Biochemist: The target is the OCT domain of the GTPase Obg from Ureaplasma urealyticum serovar 10. The site spans helices, strands and loops, including the acidic end of the chain, and the binder is a 122-residue nanobody.

The target sequence: TPKNKELDKTIKIVKVDDHFFEVFGEYLKYWVHRIPLKTQDNLIRFNQKLQSINFNQQLLQAGAIAGDSIKIYDITLEFEE

The starting nanobody: EVQLVESGGGLVQPGGSLRLSCAASGFTSKIHRMGWFRQAPGQEREFVALIRIKRGTTDYEDSAKGRFTISRDNAKNTVYLQMNSLKPEDTGVYFCAAVSVKFVLSDMWFYWGQGTQVTVSS

Predicted complex (target, then binder):
Amino acid sequence: TPKNKELDKTIKIVKVDDHFFEVFGEYLKYWVHRIPLKTQDNLIRFNQKLQSINFNQQLLQAGAIAGDSIKIYDITLEFEE
Amino acid sequence: EVQLVESGGGLVQPGGSLRLSCAASGFTSKIHRMGWFRQAPGQEREFVALIRIKRGTTDYEDSAKGRFTISRDNAKNTVYLQMNSLKPEDTGVYFCAAVSVKFVLSDMWFYWGQGTQVTVSS
């Protein structure tokens, strides 16, 4: 049924610069637009969504290191590894 | 929750040195970044230095480079700010701050200490 459709959790990571990555994906697009990231609690919630897709390891495999900027659609976050 | 307590502030003459300490307690295993900020009377709080816990990498505001060193004692969940060649413009309340998530807005910090006063005066 439409209510039970799961979002595609695959992502594409594009290295834009030595310290700047863009990331795309249906799951990330859905959650970044639904969780306002300007409060501590919501950022913790968003980090839990990122953890559920092993986002940290995928960034490390793509060459990201602590301090790099990660753009997820309209939002840019700093990676703390 | 994480609590941060600063110490080591005081009165010192220009050219002198101070070492600030920031002790973290509570759920400290979740801390990924710690840093120091300072605030002079009538001024906005400004970034001084940070250390990222996993690899120990550091970053500094331009005026602090070469004079200040941030470091960490892994065994005690304590971060230090060694301040050398102090100038009157370094005067202010120094705050410790920490972040407990791996992906964060660059200007967002989750936990703050109460601050320690540093006064550089003849």
């Amino acid at each position: 049924t439409p209510k039970n459709k799961e979002l595609d959790k695959t992502i594409k990571i594009v290295k834009v610069d030595d310290h700047f990555f863009e990331v795309f994906g249906e799951y990330l697009k859905y959650w970044v637009h639904r969780i306002p990231l300007k409060t501590q609690d919501n950022l913790i919630r968003f980090n839990q969504k990122l953890q559920s897709i092993n986002f940290n390891q995928q960034l490390l495999q793509a060459g990201a290191i602590a301090g790099d900027s990660i753009k997820i659609y309209d939002i840019t976050l700093e990676f703390e590894e | 929750e994480v609590q941060l307590v600063e110490s080591g502030g005081g009165l010192v003459q220009p050219g002198g040195s101070l070492r600030l300490s920031c002790a973290a307690s509570g759920f400290t295993s979740k801390i990924h970044r710690m840093g120091w900020f300072r605030q002079a009377p009538g001024q906005e709080r400004e970034f001084v230095a940070l250390i990222r816990i996993k690899r120990g990498t550091t970053d500094y505001e331009d005026s602090a480079k070469g004079r200040f060193t941030i470091s960490r004692d892994n065994a005690k969940n304590t971060v230090y700010l060694q301040m050398n060649s102090l100038k009157p413009e370094d005067t202010g309340v120094y705050f410790c701050a920490a972040v407990s998530v791996k992906f964060v807005l660059s200007d967002m910090w989750f936990y703050w200490g109460q601050g320690t006063q540093v006064t550089v005066s003849s």

Structural biologist: All structures and outcomes here are computed predictions, so experiments might show something different. Residues are numbered sequentially along each chain, with no antibody numbering scheme.

Biochemist: Is Val101Leu, in the binder's CDR3, tolerated without loss of affinity?

Structural biologist: No, predicted affinity drops, and the starting design remains the current lead. Both side chains rest against the target's Leu43, Ile44 and Asn47. With leucine, however, the binder's Lys102 loses its backbone hydrogen bond to Asn47, and its Phe103 and Phe110 lose some packing. The longer side chain may nudge the loop out of place.

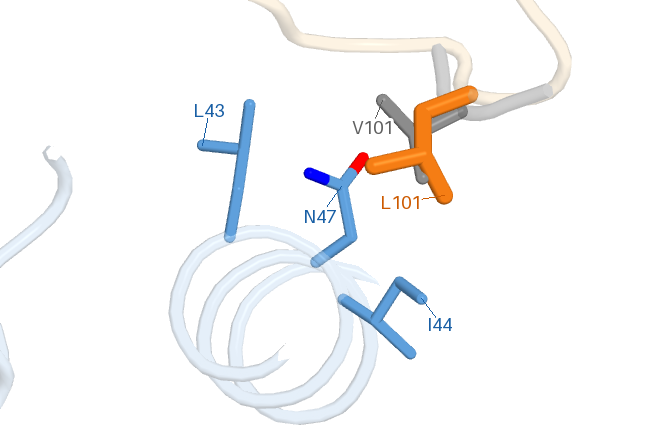
Val101Leu, with the old side chain in gray, the new one in orange and target residues Leu43, Ile44 and Asn47 in blue. These views use one predicted model apiece and draw its polar contacts as dashes; the discussion ignores those that don't recur across predictions.

Biochemist: How would His32Lys, in CDR1, change the binder's engagement with the target?

Structural biologist: It strengthens predicted engagement and joins the current lead. Histidine only grazes the target's Glu80 and Glu81, whereas lysine settles against Glu80. A flexible, positive side chain plausibly suits this acidic stretch, although no salt bridge appears.

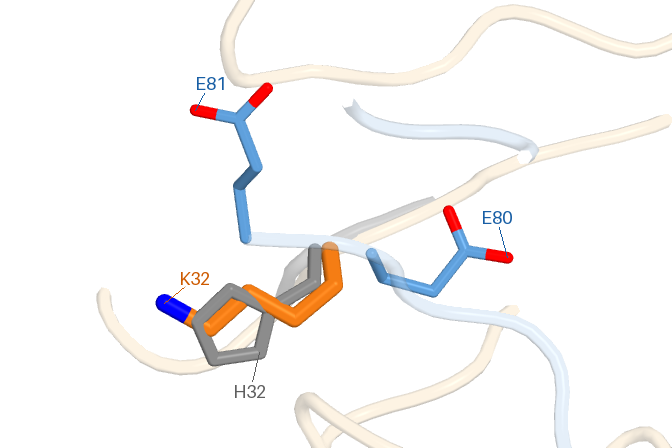
His32Lys beside target residues Glu80 and Glu81.

Biochemist: After Arg52His, in CDR2, does the binder hold the target more or less avidly?

Structural biologist: Far less avidly, the prediction says, so arginine stays. It lies against the target's Ala66 and Gly67 and forms salt bridges with Glu78 and Glu80. Histidine still touches Ala66 and hydrogen-bonds to Glu80, but both bridges go. It is probably too short and too weakly charged for this job.

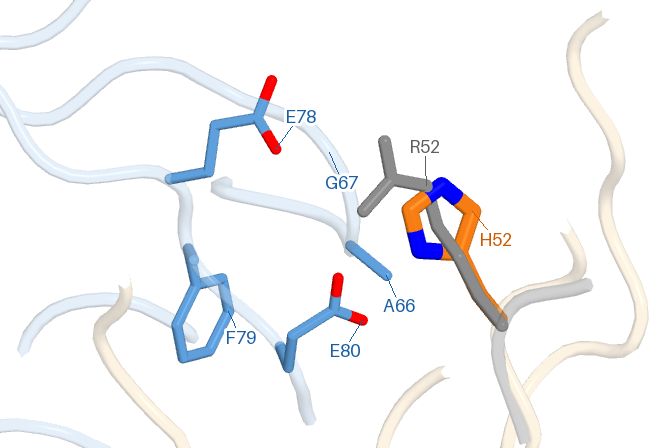
Arg52His with target residues Ala66, Gly67, Glu78 and Glu80.

Biochemist: Say whether Leu105Tyr, in CDR3, hurts or helps binding.

Structural biologist: It helps predicted binding and is carried forward alongside Lys32. Leucine touches only the target's Leu77. Tyrosine keeps that contact, reaches Leu37 and Leu43, and hydrogen-bonds to the backbone of Leu37. Wider coverage of this hydrophobic patch may be the benefit, though neighbouring contacts shift too.

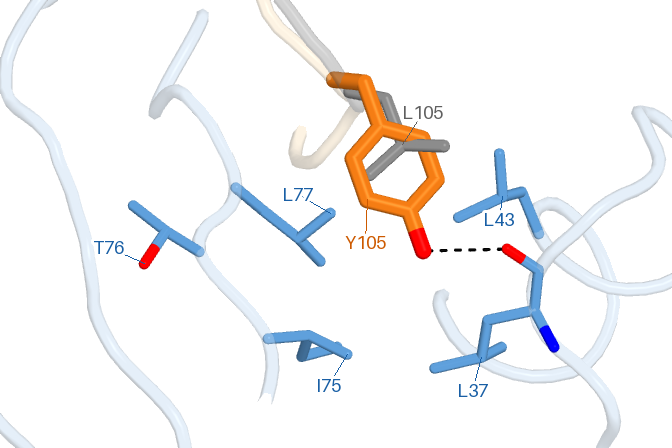
Leu105Tyr among target residues Leu37, Leu43 and Leu77.

Biochemist: Before I put Arg55Val, in CDR2, on the order sheet, does it hurt binding?

Structural biologist: No, it is predicted to be essentially neutral, and the current lead keeps arginine. Valine gives up the salt bridge to the target's Glu81 and only brushes that residue and Ala66. The bridge therefore looks dispensable, at least with valine here.

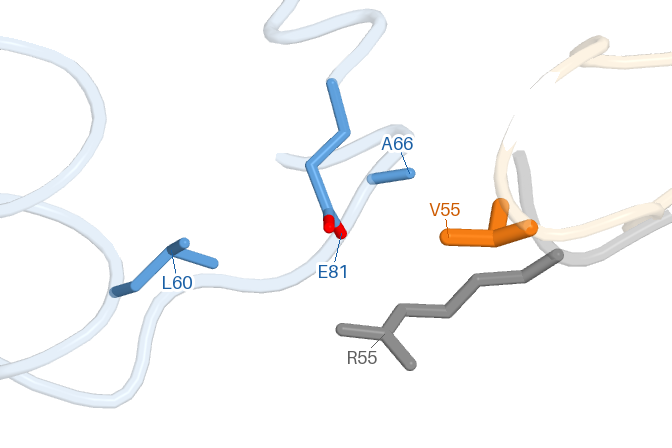
Arg55Val near target residues Leu60, Ala66 and Glu81.

Biochemist: Is Arg55Phe tolerated without loss of affinity?

Structural biologist: No, modelled affinity falls sharply, and the swap is dropped. Arginine pairs with the target's Glu81, but the phenylalanine variant has no reliable placement, so I cannot describe its contacts. Since valine is tolerated, the ring's bulk is a likelier cause than the lost charge alone.

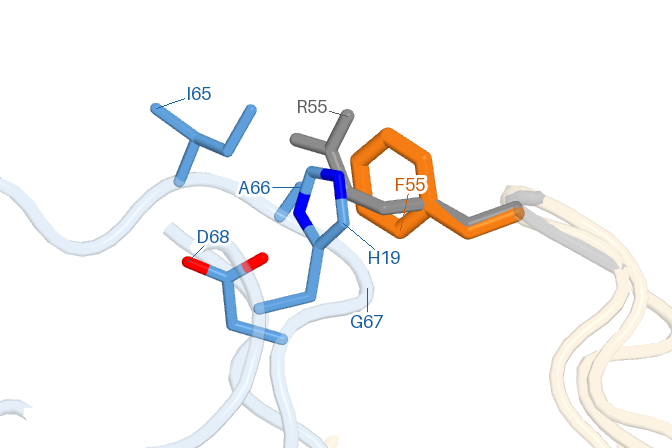
Arg55Phe, with the old binder laid onto the new pose, near target residues Ile65, Ala66, Gly67 and Asp68.

Biochemist: How would Tyr105Pro change engagement?

Structural biologist: It leaves predicted engagement about the same, so tyrosine stays. Proline retains the target's Leu43 and Leu77 but loses both the packing and the hydrogen bond at Leu37. That suggests tyrosine's advantage over leucine need not come from the hydrogen bond. Reaching Leu43, as both tyrosine and proline do, may matter more.

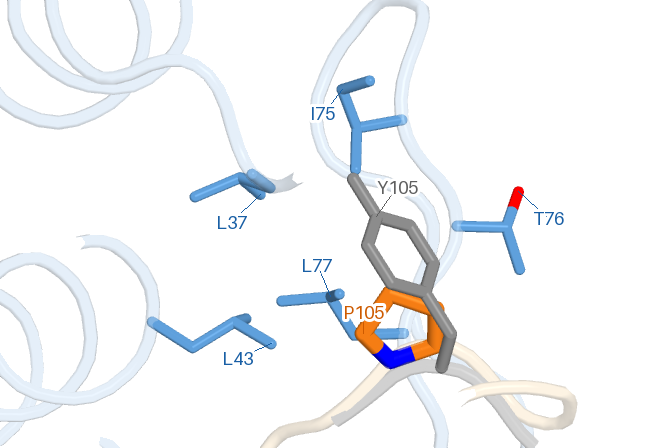
Tyr105Pro with target residues Leu37, Leu43 and Leu77.

Biochemist: After Arg55Lys, does the nanobody bind more or less avidly?

Structural biologist: Less avidly in the model, so the current lead stands. Lysine still lies against the target's Glu81 but forms no salt bridge, and the binder's Arg33 loses its bridge to the target's Glu78. Positive charge alone seems insufficient, although the local contacts do not explain why valine fares better.

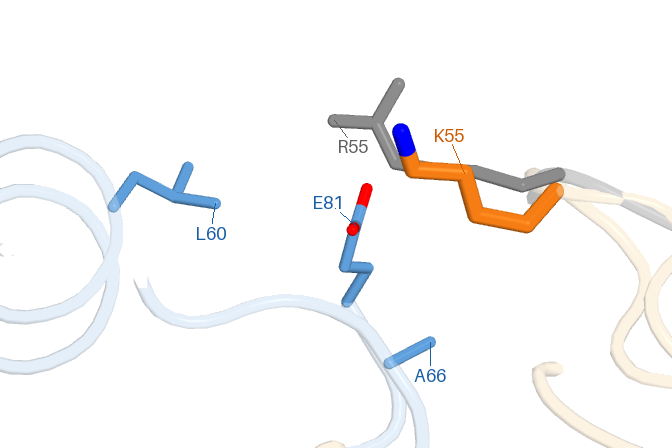
Arg55Lys near target residues Leu60, Ala66 and Glu81.

Biochemist: Does Met108Trp, in CDR3, hurt or help?

Structural biologist: It hurts predicted binding badly, and methionine is kept. In the current lead, methionine rests on the target's Thr39 and Leu43. The tryptophan complex is too uncertain to interpret, so I can only suggest that a large, rigid ring does not fit where a flexible chain does.

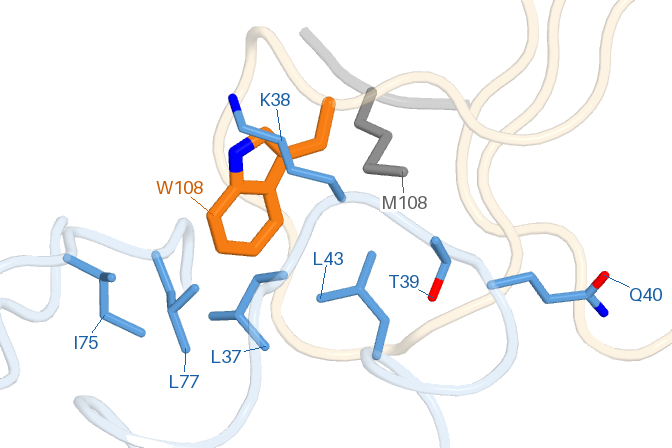
Met108Trp with target residues Lys38, Thr39, Gln40 and Leu43.

Biochemist: Before I order Phe103Thr, also in CDR3, tell me: does it hurt binding?

Structural biologist: Yes, computed binding suffers greatly, and the swap is discarded. Phenylalanine nestles among the target's Leu50, Phe55, Leu59, Leu77 and Phe79, with a backbone hydrogen bond to Asn47. No trustworthy arrangement emerges for threonine. Being small and polar, it would presumably leave that hydrophobic pocket unfilled.

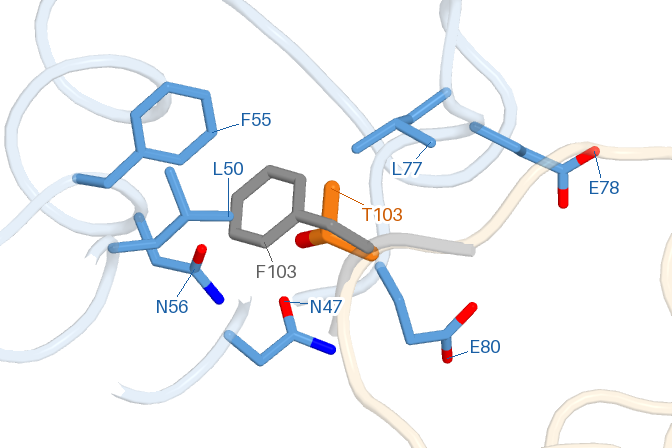
Phe103Thr with target residues Asn47, Leu50, Phe55 and Leu77.

Biochemist: Is Phe103Met tolerated without loss of affinity?

Structural biologist: No, predicted affinity declines, though less than with threonine, and phenylalanine stays. Methionine keeps the backbone hydrogen bond and much of the pocket, gaining the target's Ile70 while losing packing against Asn47 and Leu59. A flexible hydrophobic chain seems only a partial substitute for an aromatic ring.

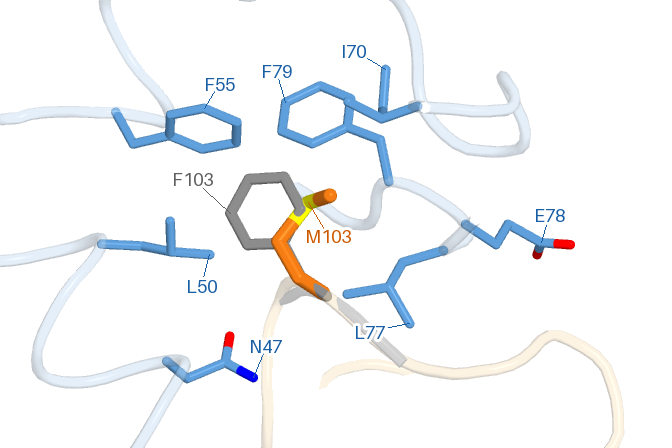
Phe103Met among target residues Leu50, Phe55, Ile70, Leu77 and Phe79.

Biochemist: How would Phe103Tyr change engagement?

Structural biologist: Modelled engagement is about unchanged, so the current lead is retained. Tyrosine preserves phenylalanine's contacts and adds a hydrogen bond to the target's Asn56. The ring appears to be what counts, and the new bond may merely repay the cost of taking a hydroxyl out of water.

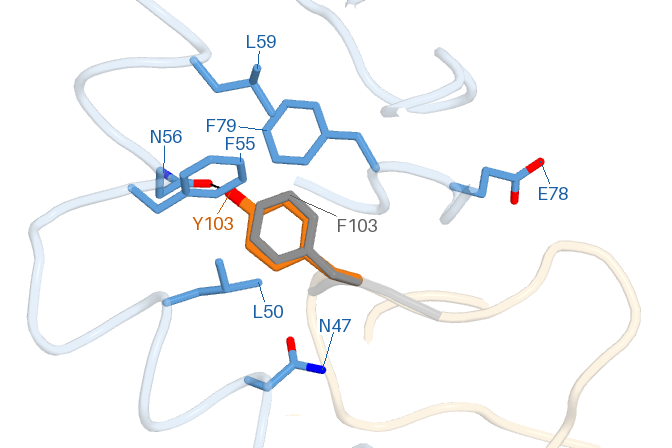
Phe103Tyr among target residues Leu50, Phe55, Asn56, Leu59 and Phe79.

Biochemist: With Tyr105 now in place, does Arg52His make the nanobody bind more or less avidly?

Structural biologist: Far less avidly again, by prediction, and arginine remains. At this step the variant cannot be placed with confidence, so there are no new contacts to compare. The repeated loss supports the idea that arginine's bridges to the target's Glu78 and Glu80 are important.

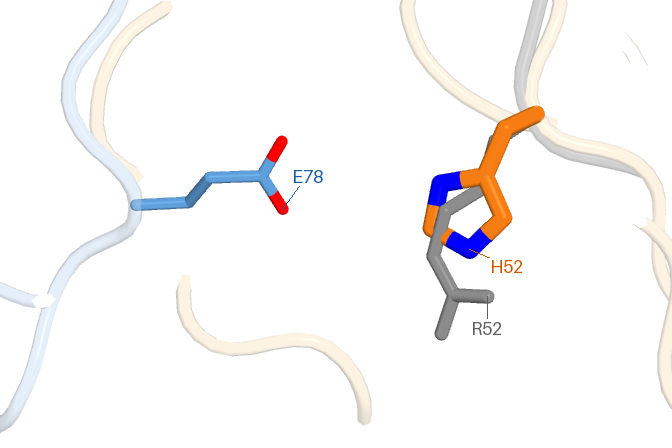
Arg52His, with the old binder laid onto the new pose, near target residue Glu78.

Biochemist: Say whether Arg55Gly hurts or helps.

Structural biologist: It hurts predicted binding and is not kept. Glycine loses the pairing with the target's Glu81 and makes no stable contact of its own. Valine also loses that pairing without penalty, so the cost here may come from a floppier CDR2 or from having no side chain at all.

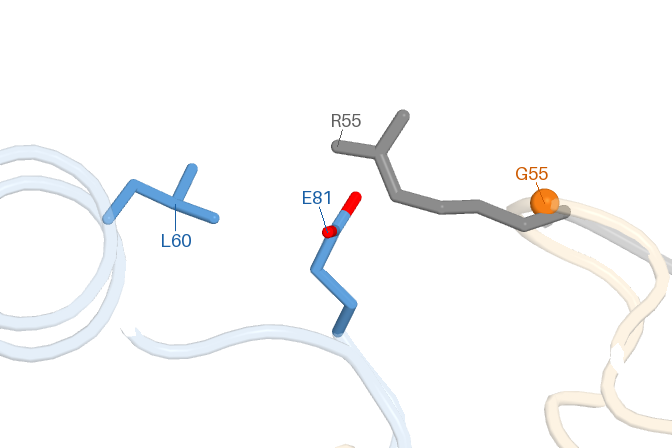
Arg55Gly near target residues Leu60 and Glu81.

Biochemist: Before Lys102Pro, in CDR3, goes on the order sheet, does it hurt binding?

Structural biologist: No, it is predicted to help slightly, and it enters the current lead. Proline keeps the backbone-to-backbone hydrogen bond with the target's Glu80 but gives up lysine's contacts with Asn47, Asn56 and Glu81. Meanwhile, the binder's Lys32 picks up Glu81 and its Phe103 picks up Asn56. Proline may stiffen the loop in a useful shape.

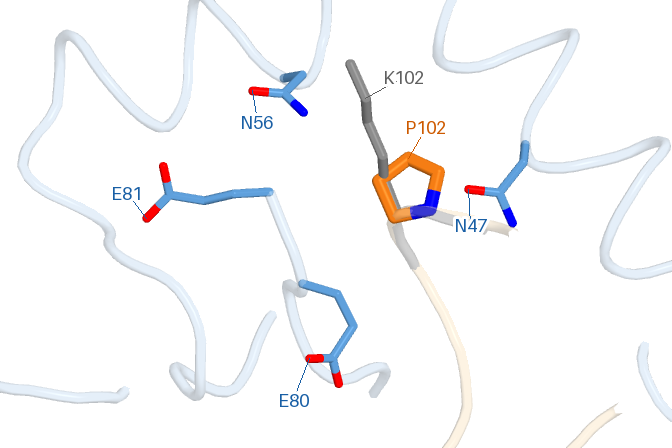
Lys102Pro with target residues Asn47, Asn56, Glu80 and Glu81.

Biochemist: On that background, is Tyr105Pro tolerated without loss of affinity?

Structural biologist: No, this time expected affinity falls, so tyrosine stays. Proline again touches the target's Leu43 and Leu77 and lacks the hydrogen bond to Leu37. Now the binder's Lys32 also loses Glu80 and Glu81, and its Lys54 loses Glu81. Perhaps a second proline so near Pro102 overconstrains the loop. A neutral swap need not stay neutral once its neighbours change.

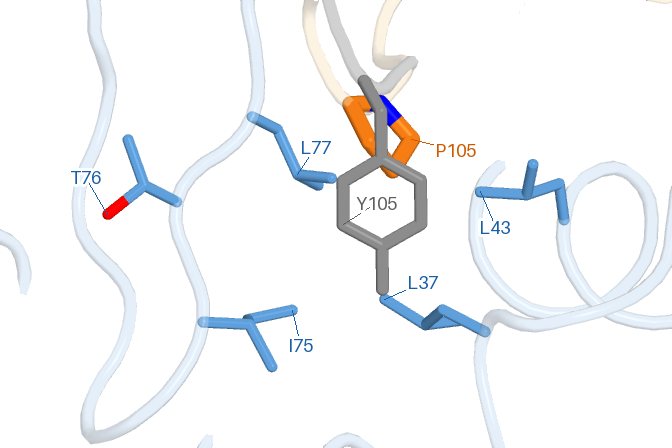
Tyr105Pro beside target residues Leu37, Leu43 and Leu77.

Biochemist: How would Phe110Asp, in CDR3, change engagement?

Structural biologist: It greatly weakens predicted engagement and is set aside. Phenylalanine leans on the target's helical Gln40 and Ile44, whereas aspartate makes only a backbone hydrogen bond to Gln40. Losing nonpolar cover over Ile44, and putting a charge in its place, probably explains the drop.

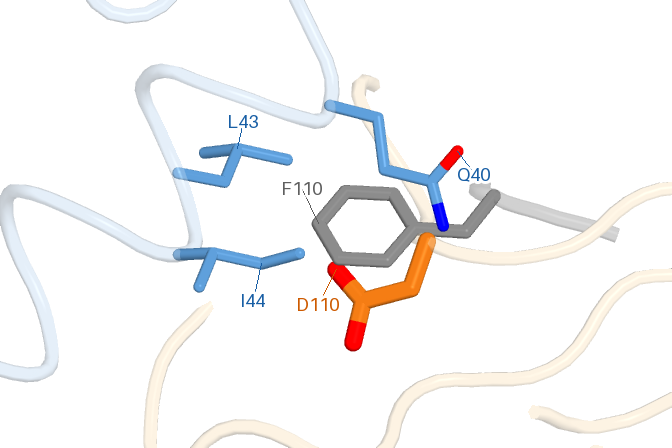
Phe110Asp with target residues Gln40, Leu43 and Ile44.

Biochemist: Which design comes out best overall?

Structural biologist: The one carrying His32Lys, Lys102Pro and Leu105Tyr. It is predicted to bind far better than the start, and its interface is modelled with confidence.

Its sequence: EVQLVESGGGLVQPGGSLRLSCAASGFTSKIKRMGWFRQAPGQEREFVALIRIKRGTTDYEDSAKGRFTISRDNAKNTVYLQMNSLKPEDTGVYFCAAVSVPFVYSDMWFYWGQGTQVTVSS

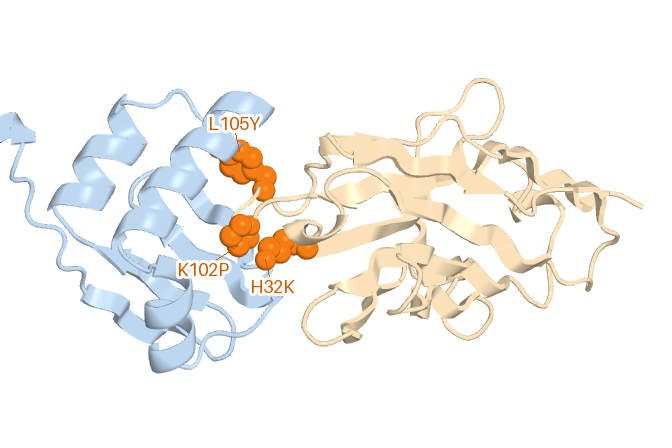
The whole final complex, with the target in pale blue, the binder in pale orange and the side chains from His32Lys, Lys102Pro and Leu105Tyr as orange spheres.

Biochemist: So what does this target want from a binder?

Structural biologist: The predictions favor a hydrophobic CDR3 with positive side chains beside it. Binder position 103 wants an aromatic ring, phenylalanine or tyrosine, in the pocket around the target's Leu50, Phe55 and Phe79. On either side, the binder's Pro102 and Val104 pair their backbones with the target's Glu80 and Glu78. The binder's Val101, Tyr105, Met108 and Phe110 cover the adjoining nonpolar surface formed by Leu43, Ile44 and Leu77.

Facing the target's acidic Glu78, Glu80 and Glu81, the models favor lysine at binder position 32 and arginine at 52. The binder's Arg33 also forms salt bridges there, though no swap tests it. At 55, arginine and valine do about equally well.

The predictions argue most strongly against histidine at 52, phenylalanine at 55, threonine at 103, tryptophan at 108 and aspartate at 110. They also disfavor leucine at 101, methionine at 103, lysine or glycine at 55, and proline at 105 once 102 is proline.